# Fitting a minibinder to a DUF1840 domain-containing protein

The site on this target, a DUF1840 domain-containing protein from an unclassified Halothiobacillus, mixes nonpolar side chains with charged groups and exposed backbone across helices, strands and loops. A binder must cover the greasy parts while replacing the hydrogen bonds that buried polar groups would otherwise make with water.

The target sequence: MRQSKKPKLCSGNDFYRSVSMLITFSSKAYANISMHQADAFHLLSLMGLPPERSGSLLAAEVPAVLNRLKAAIDAAPAQSPPAGDDAFVSAKTRAAPLMDALAAAVNANCNVTWTEATILD

The starting minibinder, 63 residues long: SIKKIIEILKGYNDPYAKYVLYLLRTSPGFSKRQYKLIILDLYRNVKDPELAKKLFEELKKMA

Co-folded model of the target and the binder:
């Protein structure tokens, strides 16, 4: 799904074409992590990877990728939520499940993959 | 049942629970099965046994 800089400027149907998508990160070392596609793409970019709906990391690549993600999260200063915005979650909170999964993959020396989540309707 | 899960998750500081709470409150376009996958994945990752029990009870209701 393409996103525009101003998604509300498109004719009405283009931005409704997007079904909310889950990306599932999998490895032998950890339970699957499913997250919204927008969050997954943001984290992949922070990891220095293409923000694509599927991909993989060899076990040897995972430590560097995890370190890049950690560095990016640590370098992002705390974005204090506006008072009363109880829907806000920090980039660190959004990254935490994936960071745990990557750390487990480092310890187990295993590959990590991600794909669009299966729809089982 | 999603409203109940949202209420449950508000009581926990687990970062994955906080992420799922955010996801449930801000992403209304998921199918029923996608919501179940989200909750199942959280359940499998949760370390707090009280939260795990509450999530399991809600997963049983999500036919």
């Amino acid at each position: 799904m393409r996103q525009s800089k101003k998604p509300k400027l498109c004719s009405g149907n283009d931005f409704y074409r997007s079904v909310s998508m889950l990306i599932t990160f999998s490895s032998k070392a950890y339970a699957n992590i499913s997250m919204h596609q927008a969050d997954a793409f943001h984290l992949l970019s922070l990891m220095g990877l293409p923000p694509e709906r599927s991909g993989s990391l060899l076990a040897a690549e995972v430590p560097a990728v995890l370190n890049r993600l950690k560095a990016a999260i640590d370098a992002a200063p705390a974005q204090s939520p506006p008072a009363g915005d109880d829907a806000f979650v920090s980039a660190k909170t959004r990254a935490a499940p994936l960071m745990d999964a990557l750390a487990a993959a480092v310890n187990a020396n295993c590959n990590v993959t991600w794909t669009e989540a299966t729809i089982l309707d | 049942s999603i409203k109940k899960i949202i209420e449950i998750l508000k009581g926990y500081n687990d970062p994955y629970a906080k992420y799922v709470l955010y996801l449930l409150r801000t992403s209304p376009g998921f199918s029923k099965r996608q919501y179940k996958l989200i909750i199942l994945d959280l359940y499998r990752n949760v370390k707090d046994p009280e939260l795990a029990k509450k999530l399991f009870e809600e997963l049983k209701k999500m036919a």

All structures here are computed, as is the direction of every change in binding, and no measurement confirms them. Each candidate is made from the reference, the best design so far, and compared with it. Swapped residues always belong to the binder.

1. What follows from lysine in place of Leu37, methionine in place of Ile38 and alanine in place of Arg44, all in helix 3? Ile38 rests against target Leu22, while the other two only graze the target. Predicted binding is essentially unchanged, and the starting design remains the reference. Met38 finds no lasting partner, Lys37 and Ala44 stay peripheral, and contacts gained elsewhere may offset those lost.

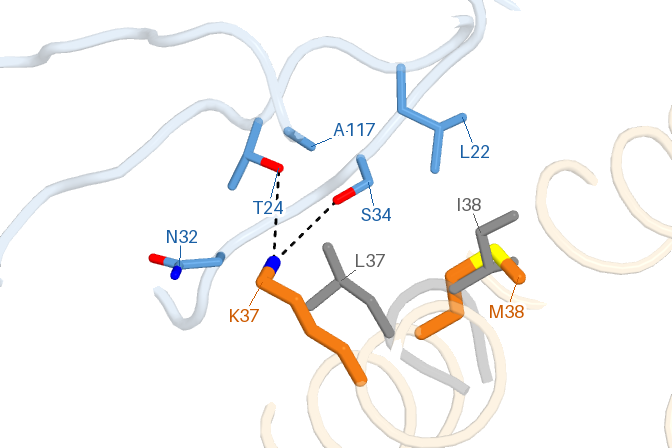
Lysine in place of Leu37 and methionine in place of Ile38, with old side chains gray, new ones orange, and target residues including Leu22 and Asn32 blue. These views use one predicted model apiece and draw its polar contacts as dashes; the description keeps to bonds found in a majority of the models.

2. How does phenylalanine in place of Tyr19 fare? This helix 2 tyrosine lies against target Met35, Asp39 and Arg94, hydrogen bonding to Asp39 and the His36 backbone. The predicted loss is large, and the candidate cannot be placed reliably on the target. Only the hydroxyl is removed, so its hydrogen bonds probably anchor the helix.

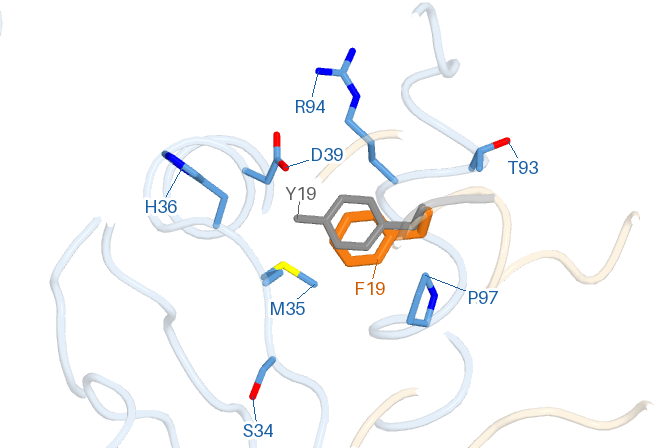
Phenylalanine in place of Tyr19, overlaid on the reference pose near target Met35, His36, Asp39 and Arg94.

3. What about phenylalanine in place of Tyr22, lysine in place of Arg33 and phenylalanine in place of Leu37? Tyr22 in helix 2 touches target Val89. In helix 3, Leu37 is marginal, while Arg33 forms a salt bridge with target Asp121 and bonds to the Leu120 backbone. Together the swaps bring a large predicted loss. No dependable bound structure emerges, and the blame cannot be divided among them.

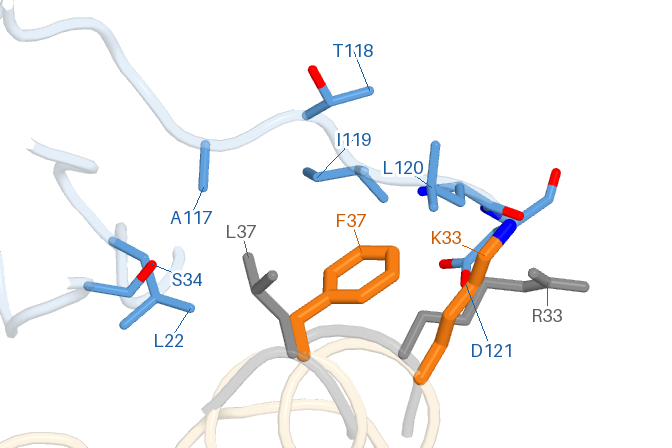
Phenylalanine in place of Leu37 and lysine in place of Arg33, overlaid on the reference pose near target Leu22, Leu120 and Asp121.

4. What happens with isoleucine in place of Tyr22, threonine in place of Ser31 and glutamine in place of Arg44? Tyr22 meets target Val89, whereas loop residue Ser31 and Arg44 just brush target Asp121 and Ala31, respectively. A large loss is predicted, with the binding arrangement uncertain. This candidate and the previous one both remove Tyr22, which casts suspicion on that change without isolating it.

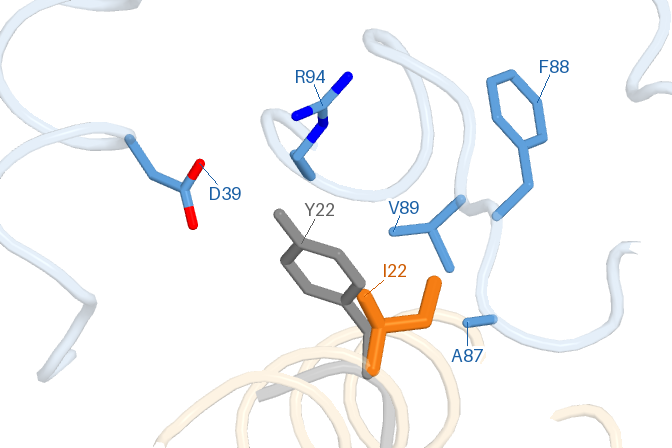
Isoleucine in place of Tyr22, overlaid on the reference pose near target Val89 and Arg94.

5. Does glycine in place of Ser27 matter? The serine sits in the loop between helices 2 and 3, scarcely reaching target His36. The result is a large predicted loss, without a trustworthy pose. So faint a contact does not explain this, though glycine might loosen the loop.

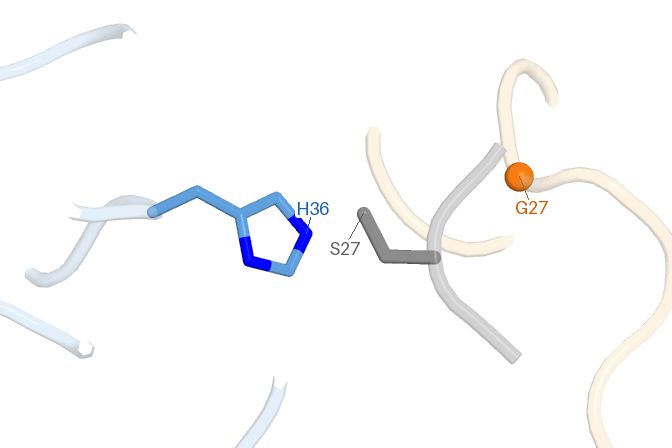
Glycine in place of Ser27, beside target His36.

6. What comes of glutamate in place of Asp41? This helix 3 aspartate leans on target Asn32 and hydrogen bonds to the side chain and backbone of target Ser34. Predicted binding holds level, and the swap is not kept. Glutamate makes the same contacts, suggesting that the site can accommodate a carboxylate on a longer stalk.

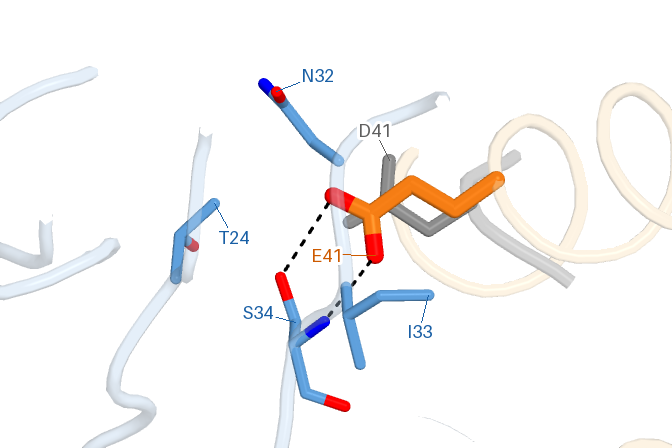
Glutamate in place of Asp41, with target Asn32 and Ser34.

7. How does the interface respond to tyrosine in place of Leu23, a helix 2 residue set against target His36? It suffers a large predicted loss. New contacts cannot be assigned with confidence, but the bigger, more rigid ring may crowd a space that suits leucine.

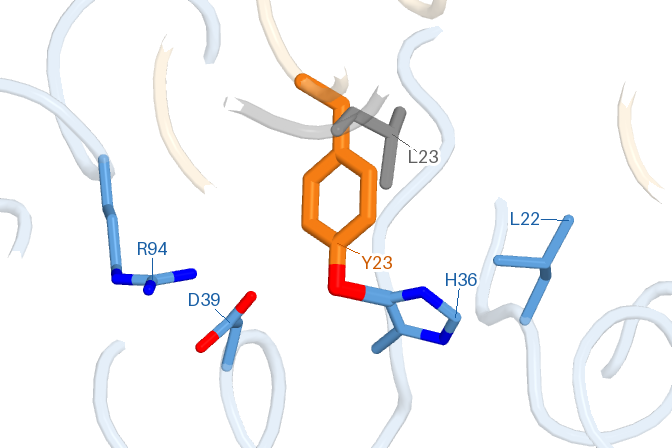
Tyrosine in place of Leu23, among target Leu22, His36, Asp39 and Arg94.

8. What does asparagine in place of Ser27 do, where serine only skims target His36? It produces a large predicted loss and leaves the binder's placement unresolved. The contacts offer no explanation, although the loop's shape may be sensitive to this residue.

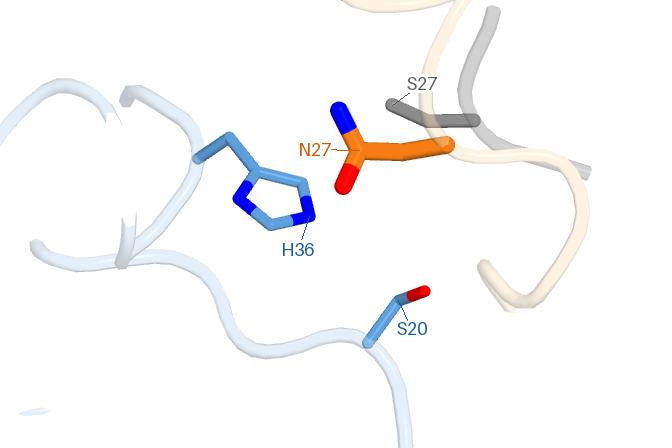
Asparagine in place of Ser27, overlaid on the reference pose by target Ser20 and His36.

9. What results from serine in place of Pro15, glutamine in place of Tyr16 and methionine in place of Gln34? In helix 2, Pro15 grazes target Thr93 and Ala96, and Tyr16 covers target Ile33 and Pro97. In helix 3, Gln34 touches target Leu22 and bonds to the Ser20 backbone. The predicted gain is large, and this candidate becomes the reference. Ser15 meets target Ala96 and hydrogen bonds to Asp100, Gln16 keeps the tyrosine's partners, and Met34 lies on target Leu22. The binder also shifts, bringing Lys18, Tyr19 and Tyr22 against target Thr93, Pro97 and His36, respectively, while helix 3 gives up some contacts. Better seating of helix 2 is a plausible cause, but no single swap can claim it.

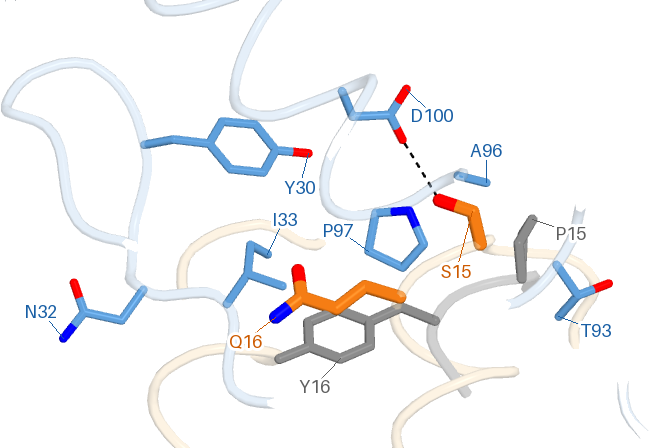
Glutamine in place of Tyr16 and serine in place of Pro15, with target Ile33, Ala96, Pro97 and Asp100.

10. How does glutamate in place of Ser27 fare, with the serine still hardly reaching target His36? A gain is predicted, and the swap joins the reference. Glu27 hydrogen bonds to target Ser20 and nestles against His36 and Ile119. Nearby, binder Ser31 gains a backbone-to-backbone hydrogen bond with target Ile119 and a contact with Leu120. Glutamate's reach and carboxylate may secure the loop as glycine and asparagine cannot, although those swaps belong to an earlier reference.

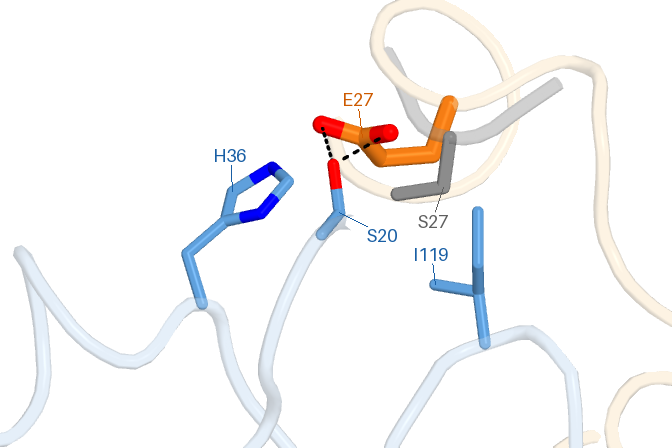
Glutamate in place of Ser27, with target Ser20, His36 and Ile119.

11. What is the effect of lysine in place of Tyr19? The tyrosine now touches target Met35, Asp39, Arg94 and Pro97 and retains its hydrogen bonds. A large predicted loss follows, with no reliable pose. Lysine could in principle pair with target Asp39, but this and the phenylalanine result suggest that the site needs both ring and hydroxyl.

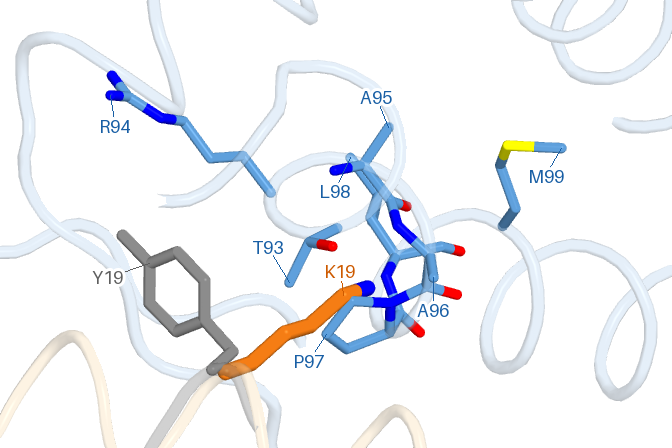
Lysine in place of Tyr19, overlaid on the reference pose near target Arg94 and Pro97.

12. What does lysine in place of Arg33 do by itself? In this reference, the arginine rests against target Asp121. The answer is a predicted loss. Lysine keeps both the contact and the positive charge, so the cause is not evident, though arginine's broader guanidinium group may suit the aspartate better.

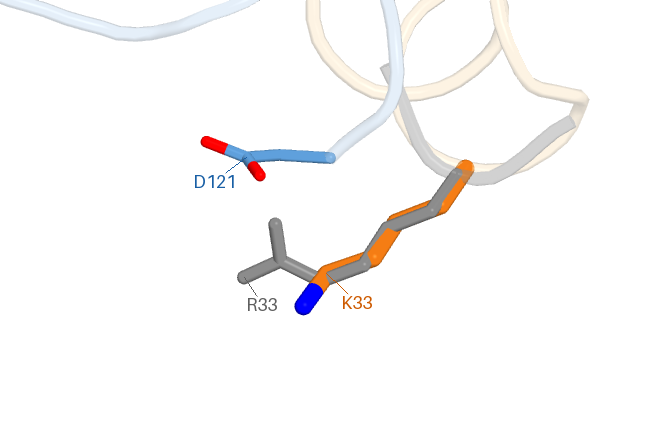
Lysine in place of Arg33, beside target Asp121.

13. What follows from alanine in place of Ser15, isoleucine in place of Glu27 and threonine in place of Ile38? Ser15 and Glu27 hydrogen bond to target Asp100 and Ser20, respectively, while Ile38 is now peripheral. The candidate shows a large predicted loss. The binder moves, leaving Ala15 and Thr38 without stable partners and Ile27 just brushing target Ser45. Removing the hydrogen-bonding groups is a likely cause, but the swaps' effects cannot be separated.

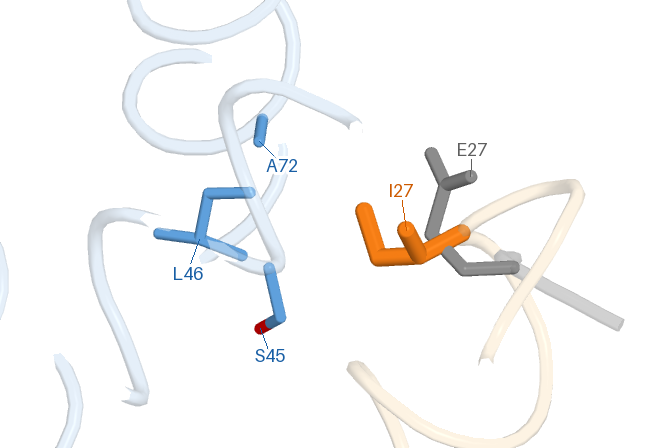
Isoleucine in place of Glu27, with the reference binder overlaid on the new pose near target Ser45, Leu46 and Ala72.

14. How does glutamine in place of Asp41 compare, given that the aspartate now lies against target Asn32? The predicted loss is large. Gln41 keeps that contact and adds a hydrogen bond to target Ser34. In helix 2, however, binder Ser15 loses target Ala96 and Asp100, and binder Gln16 trades target Ile33 for bonds to Tyr30 and Asp100. Since glutamate is tolerated in the starting design, negative charge at position 41 may matter.

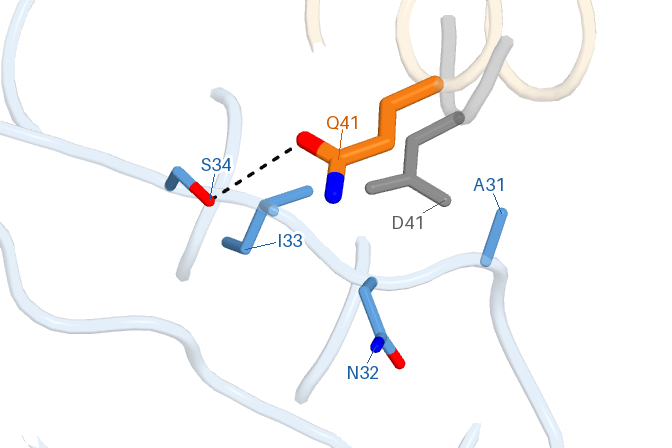
Glutamine in place of Asp41, with target Asn32 and Ser34.

15. What happens with glycine in place of Lys18, arginine in place of Gly29 and glutamate in place of Arg33? Lys18 contacts target Thr93, loop residue Gly29 skims target Ile119 and Leu120, and Arg33 meets target Asp121. A large loss is predicted, and no convincing complex forms. A weakened helix, a strained loop or repulsion from target Asp121 could each contribute.

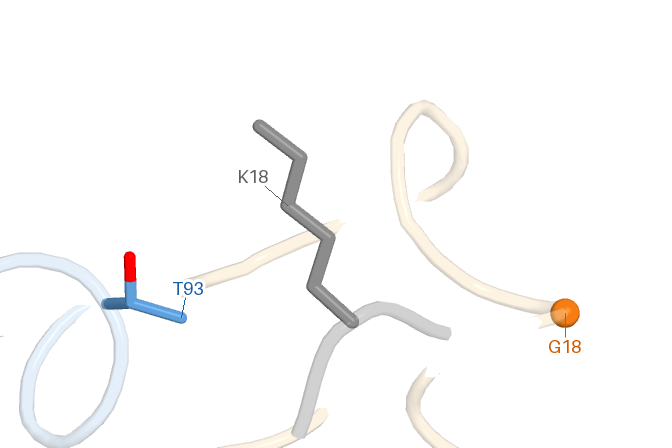
Glycine in place of Lys18, overlaid on the reference pose beside target Thr93.

16. What comes of lysine in place of Asn45? This helix 3 asparagine touches target Tyr30 and Ala31 and bonds to the latter's backbone. The swap gives a large predicted loss. Lys45 also reaches target Ile33 and bonds instead to the Asn32 backbone, while binder Gln16 loses target Ile33 and binder Ser15 loses target Ala96 and Asp100. The longer side chain may displace Gln16 and so unsettle helix 2.

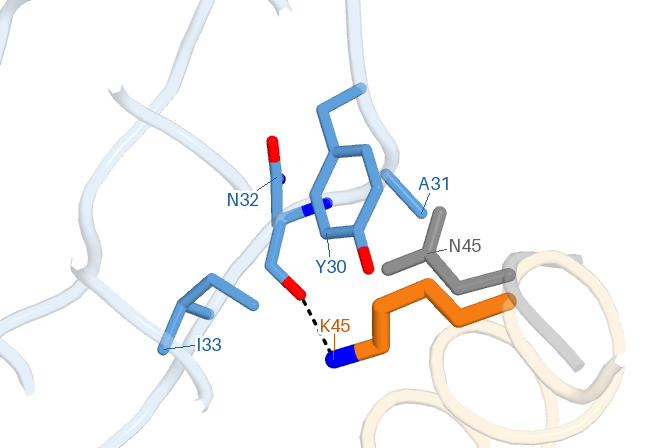
Lysine in place of Asn45, with target Tyr30, Ala31, Asn32 and Ile33.

17. What about arginine in place of Thr26, alanine in place of Ser31 and lysine in place of Arg44? Thr26 in helix 2 hydrogen bonds to target His36, Ser31 bonds to the target's Ile119 backbone, and Arg44 touches target Ala31. The outcome is a large predicted loss. In a shifted pose, Arg26 forms a salt bridge with target Asp39, Lys44 keeps the arginine's contact, and binder Ala31 has no steady partner. Binder Tyr22 and Leu23 leave target His36, and binder Glu27 loses its bond to target Ser20. The salt bridge apparently cannot repay these losses, though no one swap can be blamed.

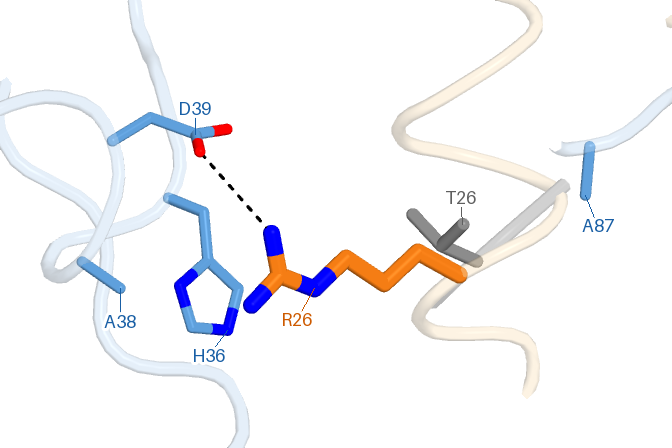
Arginine in place of Thr26, near target His36 and Asp39.

The best design overall is candidate 10, a large predicted gain over the start with a confidently modelled interface. It carries serine in place of Pro15, glutamine in place of Tyr16, glutamate in place of Ser27 and methionine in place of Gln34.

Its sequence: SIKKIIEILKGYNDSQAKYVLYLLRTEPGFSKRMYKLIILDLYRNVKDPELAKKLFEELKKMA

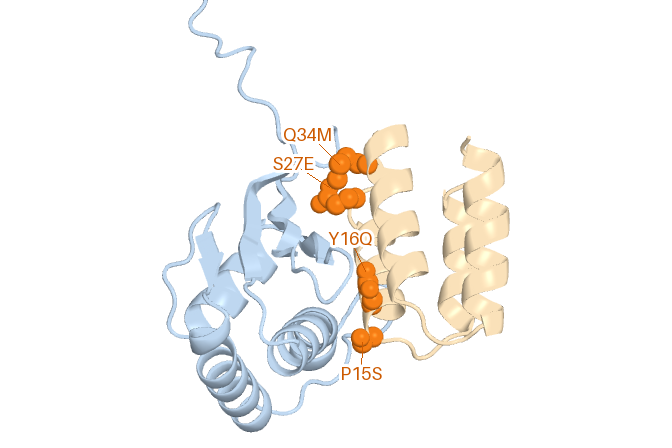
The whole final complex, with the target pale blue, the binder pale orange and side chains that differ from the start as orange spheres.

The predictions favor a binder whose helix 2 centres on tyrosine at position 19, its ring against target Met35, Arg94 and Pro97 and its hydroxyl available to Asp39 and the His36 backbone. Binder Tyr22, Leu23 and Thr26 gather around target His36. Serine at 15 for target Asp100, glutamine at 16 for target Ile33 and Pro97, and methionine at 34 near target Ile119 are favored as a set. In the binder's loop, glutamate at 27 reaches target Ser20, and serine at 31 pairs with the target's Ile119 backbone. Helix 3 does best with arginine at 33, an acidic residue at 41 and asparagine at 45, while positions 37, 38 and 44 appear more forgiving, at least in the starting design.

The predictions disfavor removing the hydroxyl or ring at 19, tyrosine's bulk at 23, glycine or asparagine at 27, a neutral amide at 41, and lysine at 33 or 45. They also weigh against new local contacts that come at the expense of helix 2's hold on the target.